A phenylalanine near the end of a target helix is the landmark of this binding site: side chains from a helix and a loop of the starting binder crowd around it. The target is NACHT, LRR and PYD domains-containing protein 1b allele 5-like from the fish Oryzias melastigma, and the sequence used here may be just one domain of it.

Target sequence: VGRAAGRGPVLEMQLAMFKEFTDSLLDREGEPRVYKNQIEGKDYMEVTNVMVNVFSEKNVLSVAAEVLRDANLEGLADELGESAAAPPPAEKEFVDKYRAELAKKLTDTNPLLDLLCSKKVLNDNSYAEIKALPTDNQRMSKLLFGSYVKSAPTCSILFNYLKDEQPFLVEELLES

The starting design is a helical minibinder of 74 residues: MSEEEREREERIREYERILRENGPEGERYYREWERYRRDAEELGVDPEEVENWIILALPEMFLYMAAKELREGR

Co-folded model of the target and the binder:
Amino acid sequence: VGRAAGRGPVLEMQLAMFKEFTDSLLDREGEPRVYKNQIEGKDYMEVTNVMVNVFSEKNVLSVAAEVLRDANLEGLADELGESAAAPPPAEKEFVDKYRAELAKKLTDTNPLLDLLCSKKVLNDNSYAEIKALPTDNQRMSKLLFGSYVKSAPTCSILFNYLKDEQPFLVEELLES
Amino acid sequence: MSEEEREREERIREYERILRENGPEGERYYREWERYRRDAEELGVDPEEVENWIILALPEMFLYMAAKELREGR
């Protein structure tokens, strides 16, 4: 029971997302690689240990980030590509606090979407899908509530853009 | 009440339970989800997007905890 708060059976992912992660891991090309018989029937912790053994401690986080991107888990992949041990930075707290206000107030959204695509926050498909929406409000609602800007690194990219390019909006929100 | 809405609510409650059973890290993801959910529901965000948010929190929590153990234990 006490260990259940960690990585035990209650940590097991019930979800199609774990399957998508493992499918993407198995589809990865090149060596070193994970083979199906090494992870078949295994839970999250067991798969993680296999990845450490196959890719080494040095490389495993980079490989996991790559696999997560291929499985459409883009926000988590960015977080794993940086230190995961750090406390959430102020930029993430800002975005988390003001998601609704940002969705309502952001305008002139093309430069932001271009930046997010160039920084790999949005892949080409997500960029096209969001850009096809007819209004800034719809675009920003999809962006901010569709899990693209969830991780600390992606929140930092968004916050820095706003600070540099829409500083009066940032100032307005911080004063509220 | 639609069957789809009821099934979605049941899945979300299960996801919330899993987050809250996973110690301080799980509780942090749960609080983040609660803030998101409140804003999303107020704005009328598509229920599928709302469910996707918490679905993504689960692998994020598990992989974050595993990455933390690898860095600290190794």

All structures and outcomes here are computed predictions, with no experimental check.

That phenylalanine is the target's F145, surrounded by the binder's Y36, D39, A40 and L43 from helix 2 and V45 from the following loop. Binder helix 3 runs past the target's K142 and K150 toward a nonpolar surface that includes M13, M17, L68, L76 and L80. Each variant is made from the working design, meaning the best one so far, and is compared with it. Substitutions always refer to the binder.

## Variant 1: N52I

With N52I in helix 3, predicted binding is much weaker. The original asparagine only grazes the target's S147, yet with isoleucine the binder can no longer be placed reliably. So light a contact does not explain the loss, although a branched, nonpolar side chain may be a poor neighbor for this target loop. N52 stays.

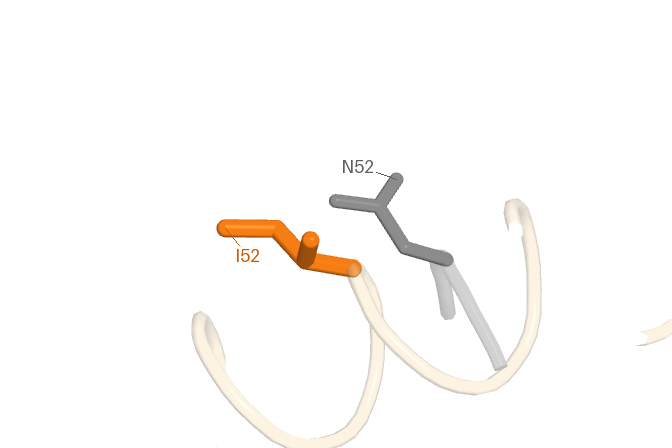
N52I laid onto the earlier pose, with the old side chain gray and the new one orange; target residues, blue in these close-ups, are too distant to be drawn here. Dashes in these pictures mark polar contacts in a single prediction; a bond that most other predictions lack is treated as absent in the text.

## Variant 2: W53E

W53E, one position along, is predicted to destabilize the complex severely. The tryptophan rests against the target's R99, S147 and K150. Glutamate might seem a natural partner for those positive charges, but the variant has no dependable binding position. The broad ring probably supplies packing that a charge cannot replace, and W53 is kept.

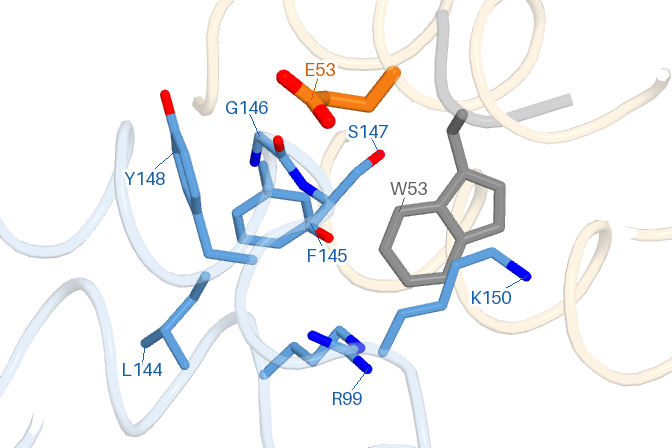
W53E laid onto the earlier pose, near target residues R99, F145, S147 and K150.

## Variant 3: E60W

Introducing E60W in helix 3 is predicted to weaken binding sharply. The glutamate lies against the target's L76 and forms a salt bridge with K150, despite the nearby negative charge of target E79. With tryptophan, no convincing complex emerges. Losing the salt bridge is a plausible cause, perhaps compounded by bulk, and the substitution is dropped.

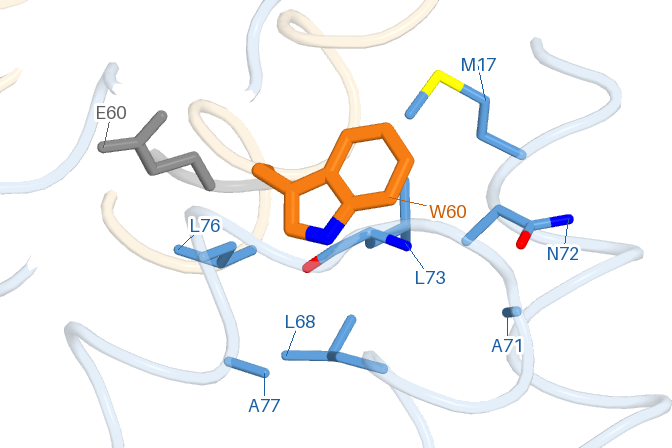
E60W laid onto the earlier pose, with target residues M17, L68, L73 and L76.

## Variant 4: G23K and E49L

The variant carrying G23K and E49L is expected to be a far weaker binder. G23 sits in a binder loop with no lasting target contact, while E49 in helix 3 pairs with the target's K142. Leucine cannot make that salt bridge, and the binder's placement becomes uncertain. The lost pair is the obvious suspect, but replacing a flexible loop glycine could also matter. Neither change is kept.

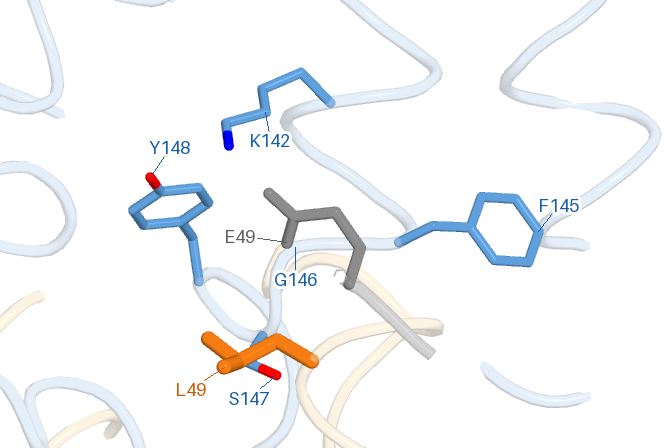
E49L laid onto the earlier pose, beside target residues K142, F145 and S147.

## Variant 5: F62I and A66M

Together, F62I and A66M in helix 3 are predicted to diminish binding. Neither original residue touches the target consistently. Afterward, I62 meets the target's Q14, and M66 reaches its F21, Y44 and T48. The binder also moves, bringing its L70 against target V60 and L61 while its W53 loses touch with target S147.

New contacts need not make a better interface. These may come at the expense of the fit elsewhere, though the two substitutions cannot be judged separately. Both are discarded.

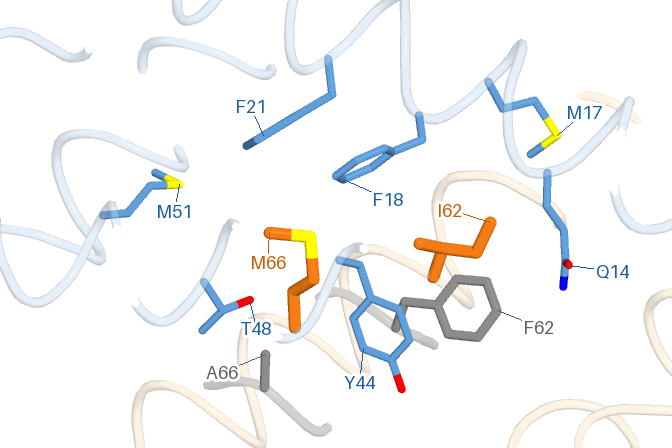
F62I and A66M with target residues including Q14, F21, Y44 and T48.

## Variant 6: E21W

E21W in helix 1 leaves predicted binding essentially unchanged. Neither side chain holds a contact with the target, which probably explains the tolerance. The binder shifts, with its R35 now touching target K97 and its A66 touching target L68, but to no net benefit. The starting sequence remains the working design.

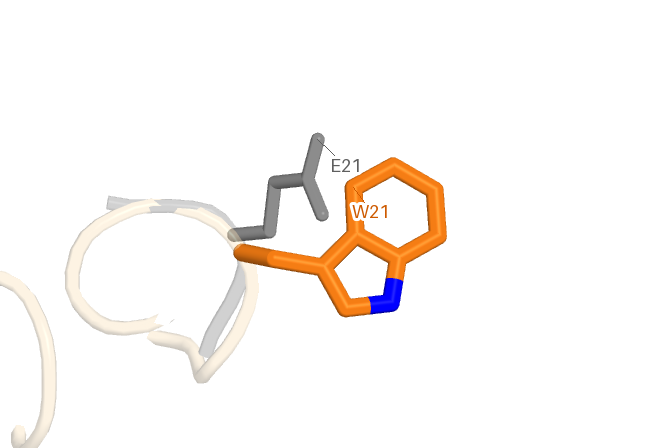
E21W with the old binder laid onto the new pose and no target residue near enough to draw.

## Variant 7: W53F

W53F swaps one aromatic side chain for another, and predicted binding is much weaker. Where tryptophan lies against the target's R99, S147 and K150, phenylalanine yields no trustworthy arrangement. Taken with W53E, this suggests that the site needs something particular to tryptophan, such as the size and shape of its double ring. W53 stays.

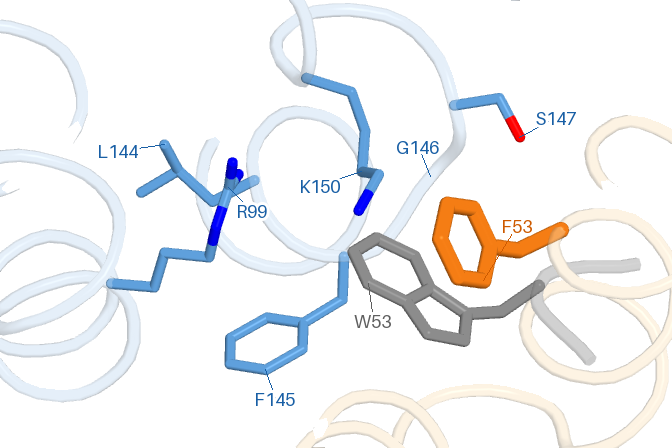
W53F among target residues R99, F145, S147 and K150.

## Variant 8: E60L

E60L is predicted to destabilize the complex greatly. Leucine could in principle suit the target's L76 and relieve repulsion from its E79, but the binder finds no reliable position. Since leucine and tryptophan both fare badly, bulk alone is an unlikely explanation. Both remove the salt bridge to target K150, which appears to outweigh the repulsion. E60 is retained.

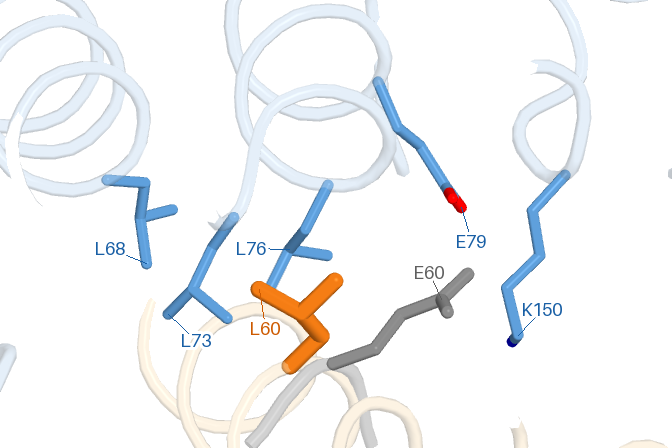
E60L laid onto the earlier pose, near target residues L76, E79 and K150.

## Variant 9: P59I and L70I

Combining P59I and L70I in helix 3 is predicted to strengthen binding. P59 touches the target's M13, whereas I59 has no persistent contact in the shifted complex. Position 70 has none before or after. The contacts therefore do not explain the gain. Removing a proline may let the helix form more regularly, but neither substitution is tested alone. Both enter the working design.

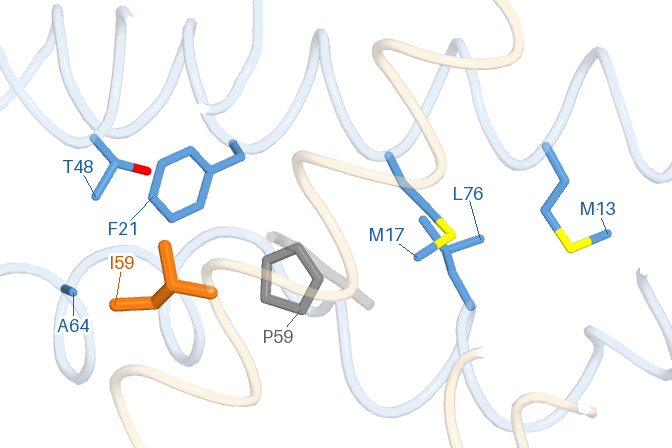
P59I with target residues including M13, M17, F21 and L76.

## Variant 10: L43M

With L43M in helix 2, predicted binding is about the same. Although the binder shifts, methionine touches the target's A100, K104 and F145 just as leucine does. A flexible nonpolar side chain of similar size seems to do the same job, and the working design keeps L43.

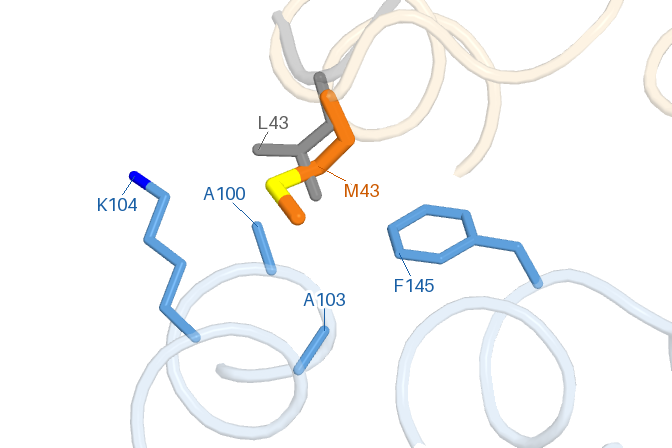
L43M with the old binder laid onto the new pose, beside target residues A100, A103, K104 and F145.

## Variant 11: E32M

E32M, also in helix 2, is predicted to diminish binding drastically. The glutamate forms a salt bridge with the target's K92 while sitting close to its negatively charged D96. Methionine removes both attraction and repulsion, and leaves the complex poorly defined. As at binder position 60, the charge pair seems worth an unfavorable neighbor. E32 stays.

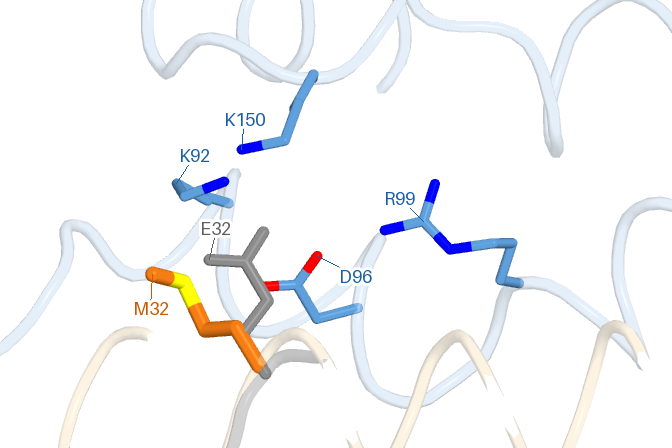
E32M laid onto the earlier pose, with target residues K92, D96, R99 and K150.

## Variant 12: R28K and L43Y

Making R28K and L43Y in helix 2 gives what is expected to be a much weaker binder. Position 28 remains marginal, brushing the target's A85 and A86 before and its P88 afterward. Y43 keeps leucine's contacts with target A100, K104 and F145 and adds A103 and S141 as the binder moves. The larger ring may disturb the fit around F145, though R28K could contribute too. The pair is set aside.

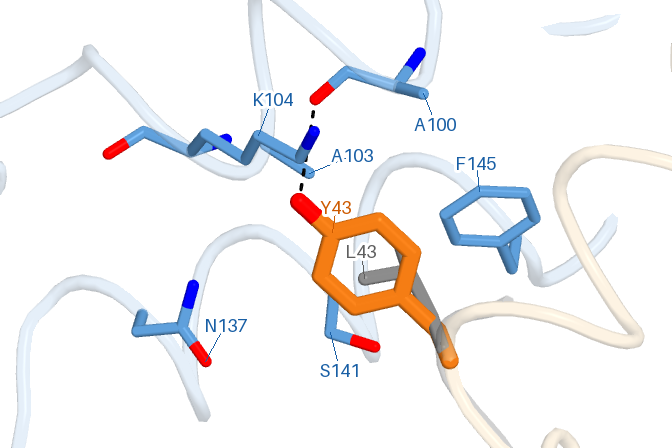
L43Y with the old binder laid onto the new pose, near target residues A100, A103, K104, S141 and F145.

## Variant 13: Y36M and L63V

Y36M in helix 2 and L63V in helix 3 are together predicted to weaken binding severely. In the working design, Y36 lies against the target's R99 and F145 and hydrogen bonds to the F145 backbone, while L63 touches target Y44. The variant cannot be positioned with confidence. Methionine lacks tyrosine's ring and hydroxyl, and valine is shorter than leucine and less suited to a helix, so either could be responsible. Neither is carried forward.

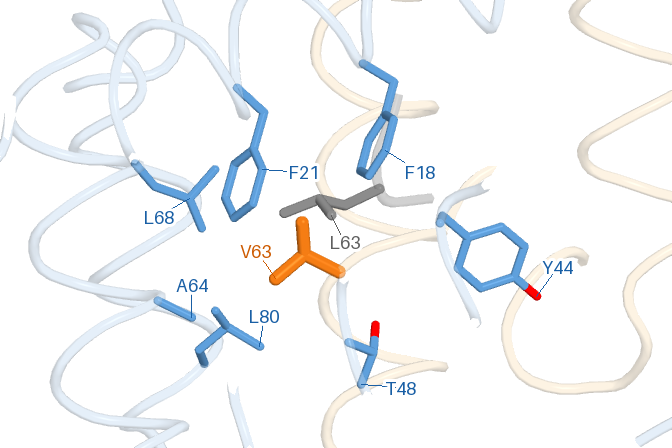
L63V with target residues including F21, Y44, L68 and L80.

## Variant 14: L43E and I55A

With L43E and I55A, predicted binding is weaker. E43 still touches the target's F145 but gives up A100 and K104, and in the shifted complex the binder's E42 loses its salt bridge to target K104. Position 55 in helix 3 has no consistent contact in either form. A charge may be a poor fit where leucine provides nonpolar packing, although an effect of I55A cannot be excluded. The working design is unchanged.

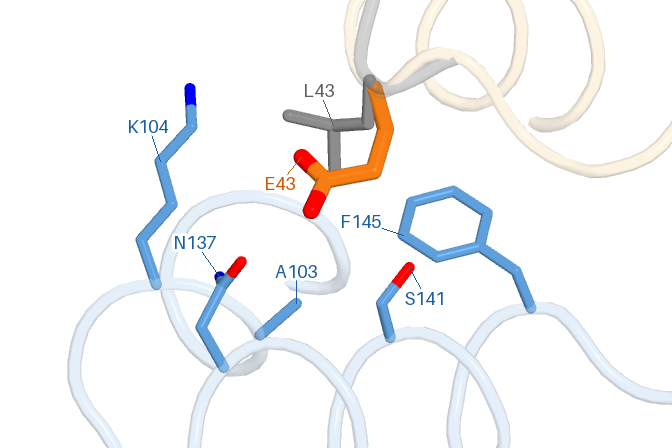
L43E with the old binder laid onto the new pose, beside target residues A103, K104, S141 and F145.

## Variant 15: E49D

E49D in helix 3 is predicted to boost binding. Glutamate both leans against the target's K142 and forms a salt bridge with it. Aspartate, one carbon shorter, keeps only the salt bridge, and the binder resettles. The shorter link may hold the charge pair while letting the rest of the helix sit better, though the local contacts do not establish this. D49 joins the working design.

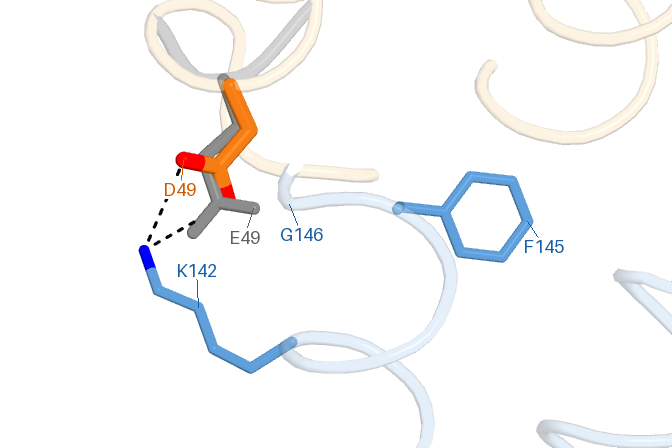
E49D with the old binder laid onto the new pose, near target residues K142, F145 and G146.

## What the target asks of a binder

The best design carries P59I, L70I and E49D, and its predicted binding is much stronger than that of the starting design, with a confidently modelled interface.

Final sequence: MSEEEREREERIREYERILRENGPEGERYYREWERYRRDAEELGVDPEDVENWIILALIEMFLYMAAKEIREGR

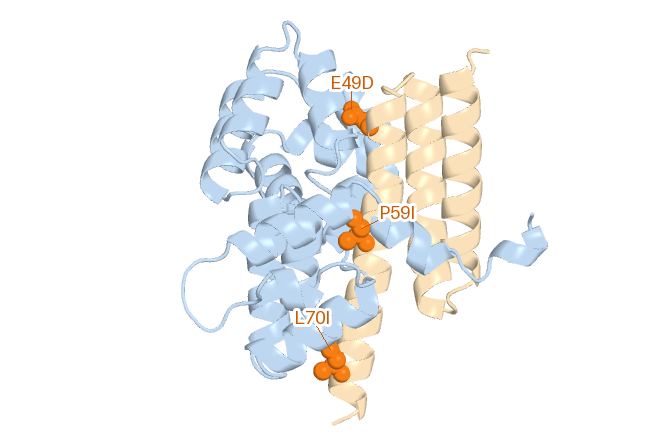
The whole final complex, with the target pale blue, the binder pale orange and the side chains changed by E49D, P59I and L70I as orange spheres.

The predictions favor a binder that encloses the target's F145 with Y36, D39, A40, L43 and V45, the tyrosine also bonding to the target backbone. Position 43 suits a medium-sized nonpolar side chain, leucine or methionine, while the paired variants containing tyrosine or glutamate there lose ground. Nearby, the binder does best with tryptophan at 53 and with asparagine rather than isoleucine at 52.

They also favor acidic side chains facing the target's lysines: binder E32 with K92, E42 with K104, D49 with K142 and E60 with K150. Further along, helix 3 presents a nonpolar face. In the final model, binder I55, L56 and I59 gather on target M17, F62 meets target P9, M13 and Y44, L63 meets target L68 and L80, and I70 reaches target V52 and E57.

The changes to avoid, as far as these predictions go, are replacing W53, trading salt-bridging acids for nonpolar residues even when a like charge lies nearby, and adding bulk merely to touch more of the target.